Researcher: The target is a DUF2922 domain-containing protein from Lacticaseibacillus.

Target sequence: MLGNLVLTFLDSQNKKRNLTIREIPETVDPEAVKALVELITVQNFFGNDDISWYQSAYSAKLVLTTEKIYFSV

Starting nanobody sequence: QVQLVESGGSLVQPGGSLRLSCAASGRTSSDYNMGWFRQAPGKEREFVAAILSQIGVINYADSAKGRFTLSRDNTKNTVYLQMNSLKPDDTAVYYCAAQRYSPVINRESRYDYWGQGTQVTVSS

The predicted pose of the binder on its target:
């Protein structure tokens, strides 16, 4: 089953900012997710002169969606 | 079933520059992570640089930081490796590689598709 990996950061103004990676297996290694989040925070390429967008990690989650079809024509 | 074709390998002098290209073709290449690995004679293949395609995050090996730049042309499904300040230690076969949907982009075992390699030689 595949889901959306949602990475949430705090920017330099302490506001939340998300990055989403689609089609991630539910078996994704949590340590790999933590390493990616760390890589993003240390690069500091994202943002503008006033705001660093991904300054610190806030959360990471895998969002899985299932559908039950009750009717279709 | 992604096919990868590297080009741009050549003989250059120390301190020189070289740009490698890797064109991806086949089923679907827009969501594949792509990167470069290299193998010097008598050594194991090692990570050089890769991009996590969905969000544009790039990871560089320590040996590449500050000298090599990975870039991507999404309209042509092509990644480039600009190599500056080349040293004899950079002599290797450079392989383009692709993987599907992984947060880990710097580990060889995670890559399913590989090109045939292009030789880079740095010598006087």
């Amino acid at each position: 089953m595949l889901g959306n990996l949602v990475l949430t950061f705090l920017d330099s103004q302490n506001k939340k900012r998300n990055l989403t990676i689609r089609e991630i297996p539910e078996t994704v290694d949590p340590e790999a997710v933590k390493a990616l989040v760390e890589l993003i925070t240390v690069q500091n390429f994202f943002g503008n002169d006033d705001i660093s967008w991904y300054q610190s990690a806030y959360s990471a989650k895998l969002v899985l969606t299932t559908e039950k079809i009750y009717f279709s024509v | 079933q992604v096919q990868l074709v590297e080009s741009g390998g050549s003989l250059v002098q120390p301190g020189g520059s070289l740009r490698l290209s890797c064109a991806a073709s086949g089923r679907t290449s827009s969501d594949y992570n792509m990167g470069w690995f290299r193998q010097a004679p008598g050594k194991e293949r090692e990570f050089v640089a890769a991009i996590l395609s969905q969000i544009g995050v790039i990871n560089y090996a320590d040996s590449a930081k500050g000298r090599f730049t990975l870039s991507r042309d999404n309209t042509k499904n092509t990644v480039y490796l600009q190599m500056n300040s080349l040293k004899p230690d950079d002599t290797a076969v450079y392989y383009c590689a692709a993987q599907r949907y992984s947060p880990v982009i710097n580990r060889e075992s995670r890559y399913d598709y590989w090109g045939q390699g292009t030789q880079v030689t740095v010598s006087s």

Modeller: All structures and outcomes here come from computation, with nothing measured in an experiment.

Researcher: What does Q54L, in the binder's CDR2, do?

Modeller: It scores far below the starting design, our baseline. Gln54 lies against the target's Ile21 and Arg22 and hydrogen-bonds to the Arg22 backbone. Leucine's side chain cannot make that bond, which may be why the mutant has no reliable predicted placement.

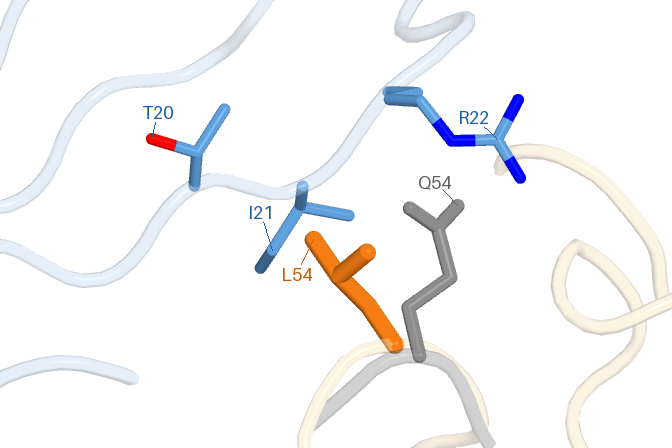
Q54L overlaid on the baseline pose near target Thr20, Ile21 and Arg22, with the old side chain gray, the new one orange and target residues blue. The close-ups each come from a single predicted structure, whose polar contacts are dashed; a bond that most other predictions lack is treated as absent in the text.

Researcher: And V57Y+R100E, spanning CDR2 and CDR3?

Modeller: Predicted affinity is far lower, and the binding geometry becomes uncertain. Val57 sits against the target's Leu39, Ile40 and Phe46, while Arg100 forms a salt bridge with target Glu23. Tyrosine may crowd that hydrophobic patch and glutamate may repel Glu23, but their effects cannot be separated.

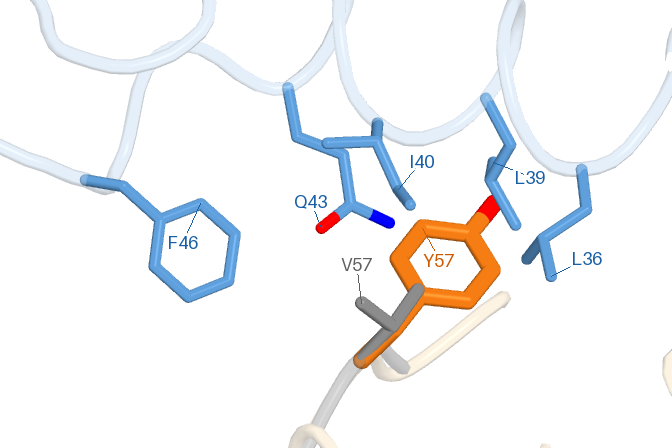
V57Y overlaid on the baseline pose, with target Leu36, Leu39, Ile40, Gln43 and Phe46.

Researcher: How does L52F in CDR2 fare?

Modeller: It scores level with the baseline and is not kept. Leu52 touches the target's Ile21 and Leu36, whereas phenylalanine retains only Ile21. Binder Ile55 and Pro103 gain contacts with target Ile40 and Ala32, respectively, but binder Tyr101 loses its hold on target Glu23. The gains and losses may cancel.

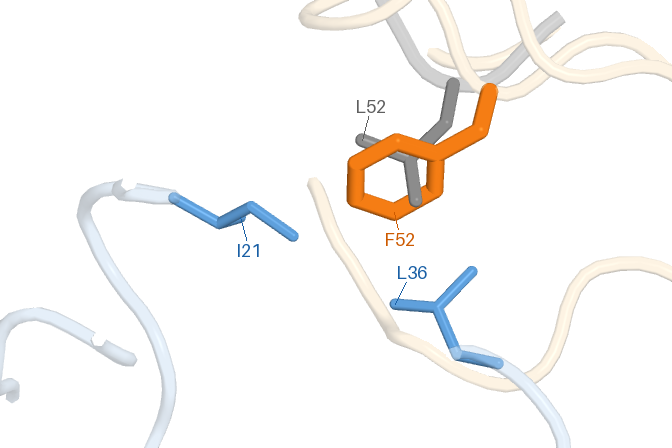
L52F beside target Ile21 and Leu36.

Researcher: What about I55V, in the same loop?

Modeller: That mutant underperforms in silico. Ile55 rests on Leu19 and Ile21 in a target strand. Valine is also hydrophobic and branched but is a carbon smaller, so it may cover them less well. Its own contacts are too uncertain to confirm that.

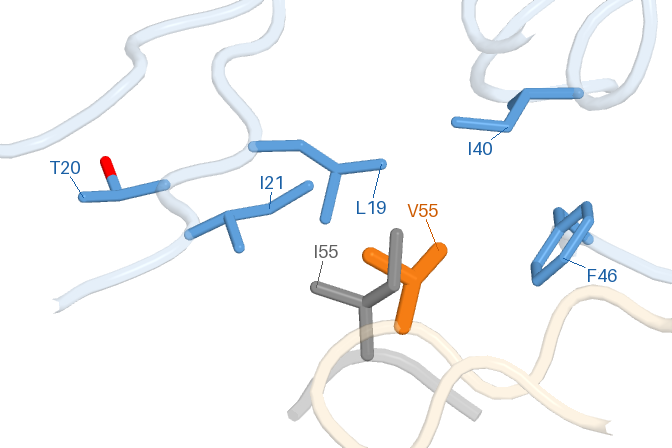
I55V with target Leu19, Thr20, Ile21, Ile40 and Phe46.

Researcher: What happens with L52V+Q54E?

Modeller: It is expected to be a far weaker binder, with no dependable docking. Valine may fall short of target Ile21 and Leu36, which Leu52 reaches. Glutamate keeps the shape of Gln54 but lacks its hydrogen-bond donor, which the target's Arg22 backbone may need. Either swap could be responsible.

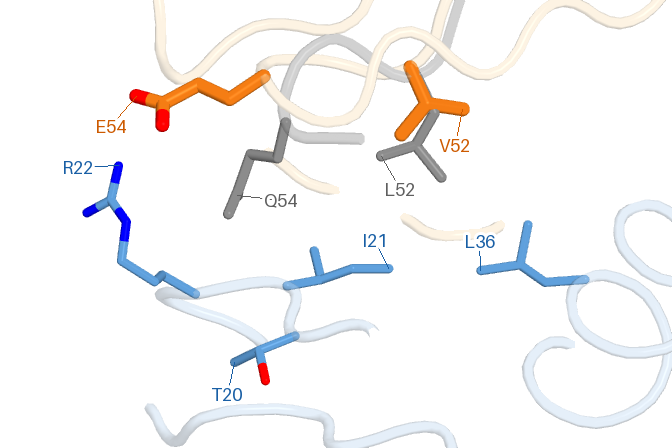
L52V+Q54E placed on the baseline pose, with target Thr20, Ile21, Arg22 and Leu36.

Researcher: And D31L+Q54Y+Y101N, with a swap in each CDR?

Modeller: This scores far below the baseline. Asp31 normally forms a salt bridge with target Arg22, Gln54 bonds to that residue's backbone, and Tyr101 hydrogen-bonds to target Glu23. Changing them together plausibly disrupts the polar contacts along this strand. No clear pose emerges, and no single swap can be blamed.

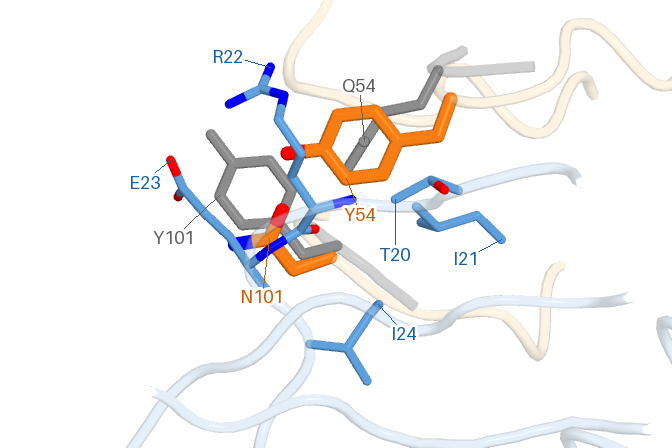
Q54Y and Y101N overlaid on the baseline pose along target Thr20 to Ile24.

Researcher: What does I58T+N59L do at the end of CDR2?

Modeller: It underperforms badly in silico, leaving the pose unresolved. Ile58 makes a backbone hydrogen bond to target Gln43, and Asn59 leans on target Leu39. Threonine could in principle keep that bond, and leucine could suit a hydrophobic neighbour, so the contacts do not explain the drop.

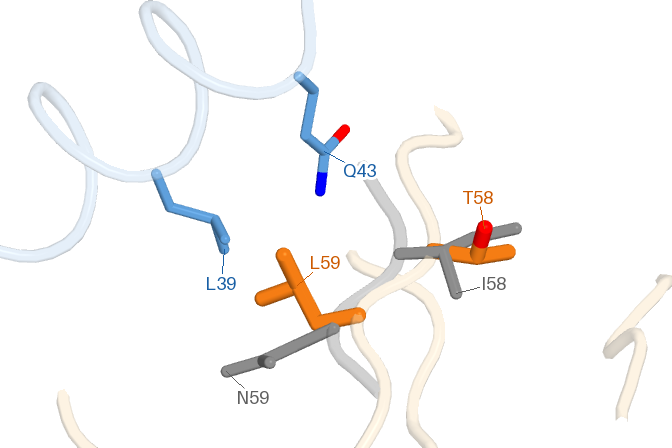
I58T+N59L placed on the baseline pose beside target Leu39 and Gln43.

Researcher: How about R100N alone, in CDR3?

Modeller: Predicted affinity is essentially unchanged, and the baseline stays. The salt bridge to target Glu23 disappears, and Asn100 finds no lasting partner. Binder Asp31 also loses its bridge to target Arg22, and binder Tyr101 its hydrogen bond to Glu23. These links seem dispensable, though Asp31 also escapes the nearby negative charge of Glu23, which may compensate.

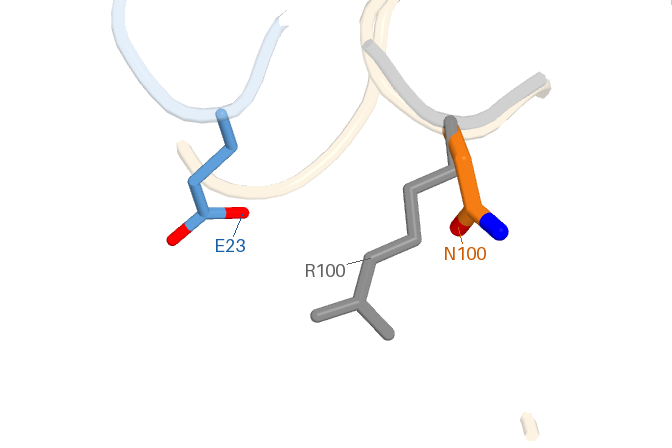
R100N near target Glu23.

Researcher: What comes of I58W+R100S+S102D?

Modeller: The mutant scores below the baseline and cannot be placed with confidence. It removes the Arg100 bridge to target Glu23, although R100N suggests that loss is tolerable. Tryptophan adds bulk where the binder backbone bonds to target Gln43, and aspartate adds charge where Ser102 grazes the target's hydrophobic Ile24. Either might be costly.

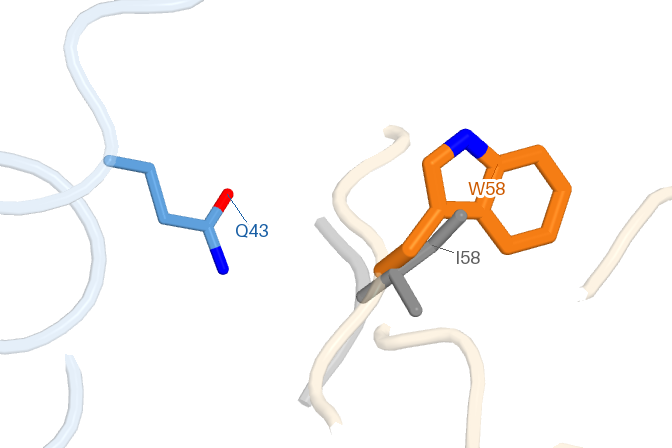
I58W overlaid on the baseline pose next to target Gln43.

Researcher: And D31T+Y101M, in CDR1 and CDR3?

Modeller: It performs on a par with the baseline in silico and is not carried forward. Thr31 gives up the salt bridge to target Arg22 and rests against target Glu23, without aspartate's charge repulsion. Met101 trades tyrosine's contacts with Glu23 for packing against target Ile21. New packing appears to offset the lost polar links.

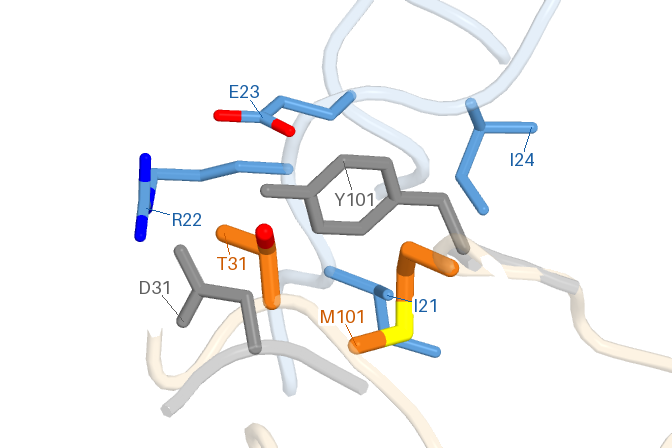
D31T+Y101M with target Ile21, Arg22, Glu23 and Ile24.

Researcher: What does V104N do in CDR3?

Modeller: It scores about the same, so valine stays. Both side chains touch Ala32 on a target helix, suggesting that this spot does not require a hydrophobic residue. The bridge between binder Asp31 and target Arg22 is lost again without an evident penalty.

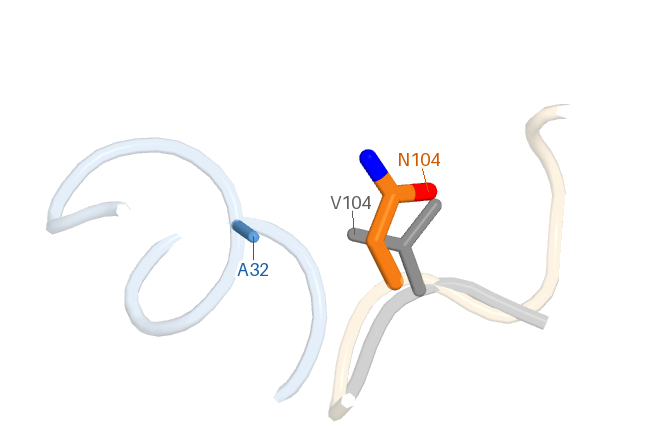
V104N beside target Ala32.

Researcher: How does I58L+R100K+P103L fare?

Modeller: It outperforms the baseline in silico and replaces it, with all three swaps carried forward. Leu58 keeps the backbone bond to target Gln43, and Lys100 keeps the bridge to target Glu23. Where Pro103 touches only target Val28, Leu103 reaches a hydrophobic cluster of Leu5, Ile21, Ile24, Val28, Val33 and Leu36, although binder Val104 loses target Ala32. Covering that cluster is the likeliest source of the gain, but this mutant does not isolate it.

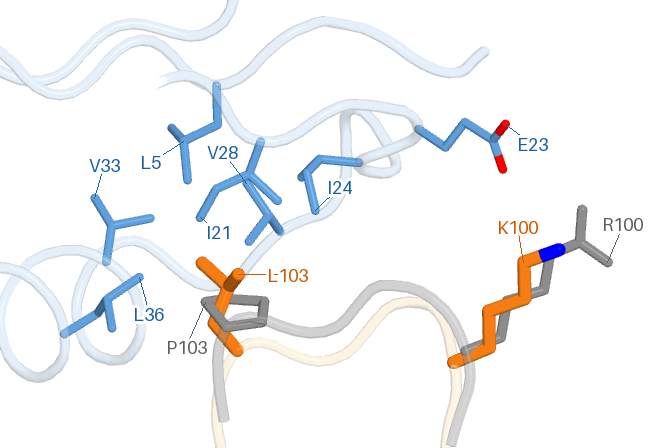
P103L and R100K with target Leu5, Ile21, Glu23, Ile24, Val28, Val33 and Leu36.

Researcher: From there, what about Y101L+L103T?

Modeller: Predicted affinity is far lower, and there is no trustworthy pose. In this baseline, Tyr101 lies against the target's Leu2, Glu23 and Pro25 and makes a hydrogen bond to Glu23 that a leucine side chain cannot. Threonine is smaller and more polar than Leu103, probably a poor match for the hydrophobic cluster. Both swaps may contribute.

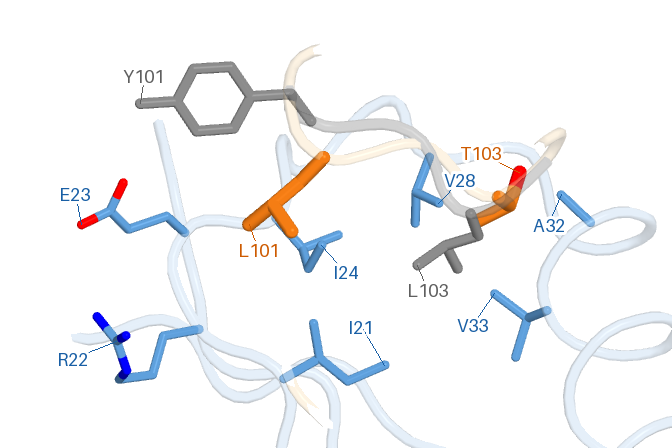
Y101L+L103T overlaid on the baseline pose, with target Ile21 to Ile24, Val28, Ala32 and Val33.

Researcher: And L58I, which restores the original residue?

Modeller: The two designs score alike, and Leu58 stays. The hydrogen bond to target Gln43 survives, as suits a bond made by the backbone. This suggests that I58L contributes little to the earlier gain.

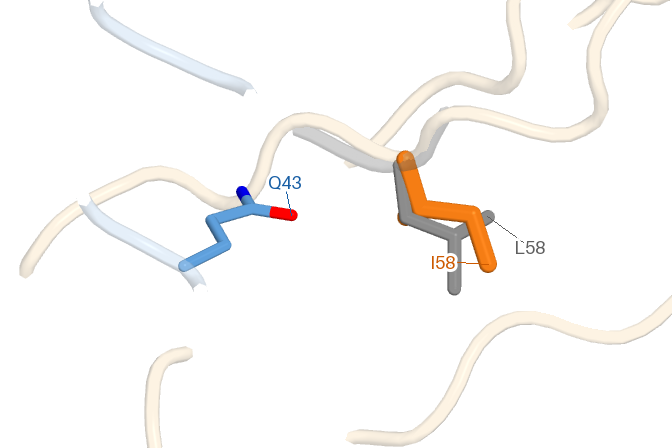
L58I next to target Gln43.

Researcher: What happens with G56T+Y101N, in CDR2 and CDR3?

Modeller: It is expected to be a stronger binder and becomes the baseline. Thr56, like glycine, only brushes target Phe46, and binder Val57 loses contact with that residue. Asn101 gives up target Leu2 but keeps Pro25 and the hydrogen bond to Glu23, and adds a bond to the Glu23 backbone. The compact amide may suit this strand, though neither swap is isolated. Y101N also appears in the low-scoring D31L+Q54Y+Y101N, so its context seems to matter.

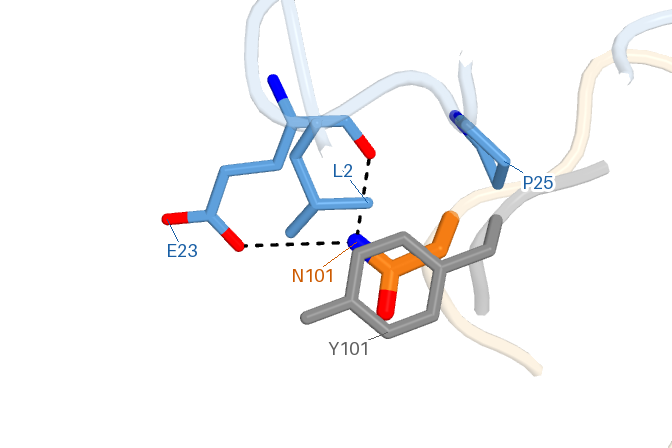
Y101N with target Leu2, Glu23 and Pro25.

Researcher: How about L52F+N101D+D112A?

Modeller: That scores far below the baseline. Asp101 loses asparagine's hydrogen bonds and hardly meets target Glu23, plausibly because the acids repel. The bridges from binder Asp31 and Lys100 to target Arg22 and Glu23 also vanish. Position 52 shifts from target Leu36 to Ile21, and binder Val57 regains target Phe46. Since L52F is neutral earlier and CDR3 position 112 makes no stable contact either way, N101D is the main suspect.

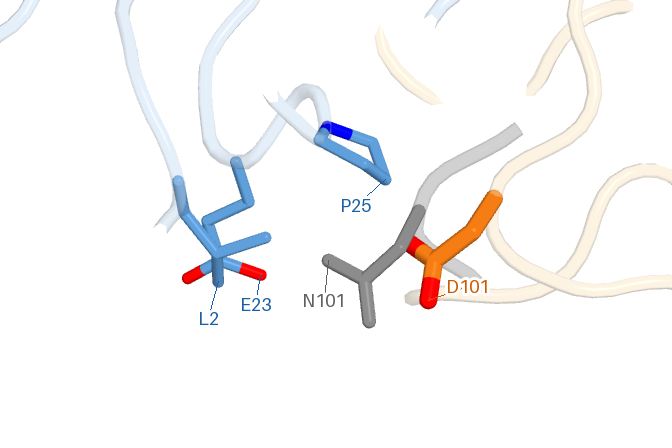
N101D with target Leu2, Glu23 and Pro25.

Researcher: What does L58F do?

Modeller: Predicted affinity is about the same, so leucine remains. The backbone bond to target Gln43 again persists. Binder Asn101 loses target Pro25 and its bond to the Glu23 backbone, and binder Leu103 loses target Leu36. The contacts do not explain why those losses cost so little.

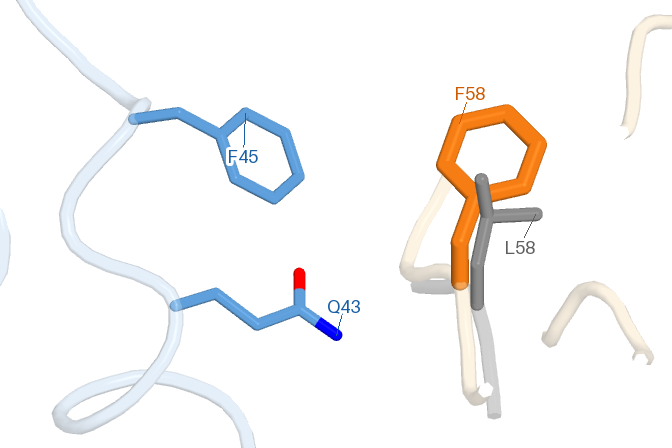
L58F near target Gln43 and Phe45.

Researcher: And L103I?

Modeller: It scores above the baseline and is carried forward. Ile103 touches the same hydrophobic cluster as leucine and adds target Ala32. As this is a lone swap, the gain belongs to isoleucine, whose branching closer to the backbone probably fits the surface better. It comes despite the loss of the bridge from binder Lys100 to target Glu23.

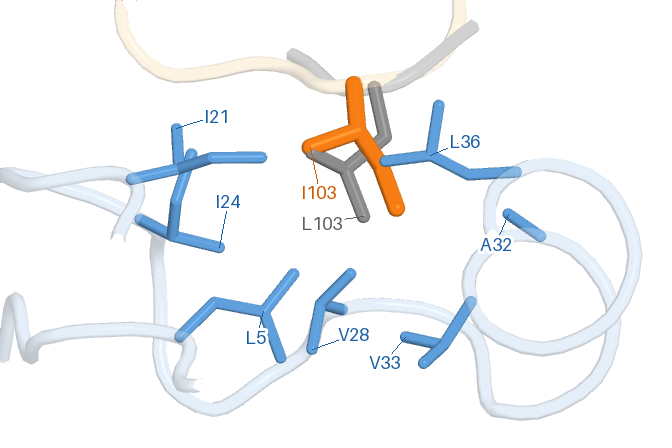
L103I among target Leu5, Ile21, Ile24, Val28, Ala32, Val33 and Leu36.

Researcher: What about I103P, restoring the starting residue there?

Modeller: The mutant is expected to be a far weaker binder, and Ile103 stays. No convincing pose is predicted. Proline probably cannot reach across the target's hydrophobic cluster as isoleucine does, and its ring may also constrain CDR3.

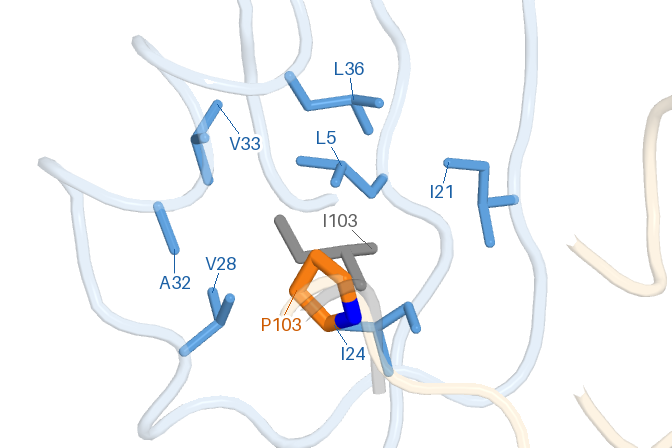
I103P overlaid on the baseline pose among target Leu5, Ile21, Ile24, Val28, Ala32, Val33 and Leu36.

Researcher: Which design comes out best overall?

Modeller: The one carrying G56T+I58L+R100K+Y101N+P103I. It scores far above the starting nanobody, and its interface is predicted with confidence.

Final sequence: QVQLVESGGSLVQPGGSLRLSCAASGRTSSDYNMGWFRQAPGKEREFVAAILSQITVLNYADSAKGRFTLSRDNTKNTVYLQMNSLKPDDTAVYYCAAQKNSIVINRESRYDYWGQGTQVTVSS

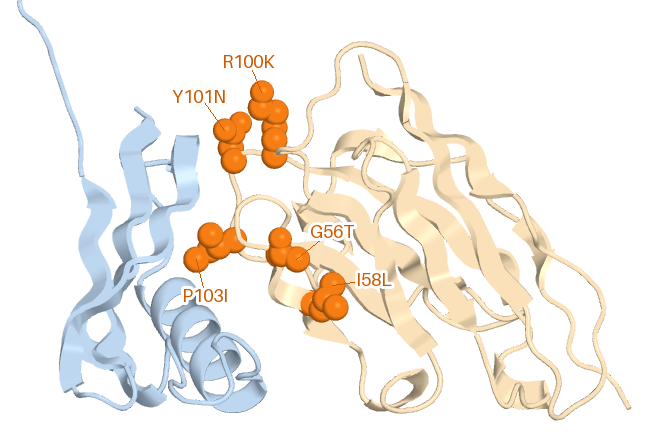
The whole final complex, with the target pale blue, the binder pale orange and the side chains that differ from the start as orange spheres.

Researcher: So what does this target want from a binder?

Modeller: The predictions favor hydrophobic packing supported by hydrogen bonds to the target's strand backbone. The clearest preference is a branched hydrophobic side chain at binder position 103, with isoleucine ahead of leucine, covering the target's Leu5, Ile21, Ile24, Val28, Ala32, Val33 and Leu36.

In CDR2, they favor keeping Leu52, Ile55 and Val57 against the hydrophobic surface formed by target Leu19, Ile21, Leu36, Leu39 and Ile40, with binder Asn59 also meeting Leu39. Neutral amides at binder positions 54 and 101 suit the backbone of target Arg22 and Glu23. Binder position 58 bonds through its own backbone and accepts isoleucine, leucine or phenylalanine, while the salt bridges from positions 31 and 100 appear optional.

Single swaps argue against leucine at binder position 54, valine at 55 and proline at 103. Less directly, because the evidence comes from combined swaps, the predictions also disfavor threonine at 103 and acidic side chains at 100 to 102, close to the target's Glu23 and Ile24.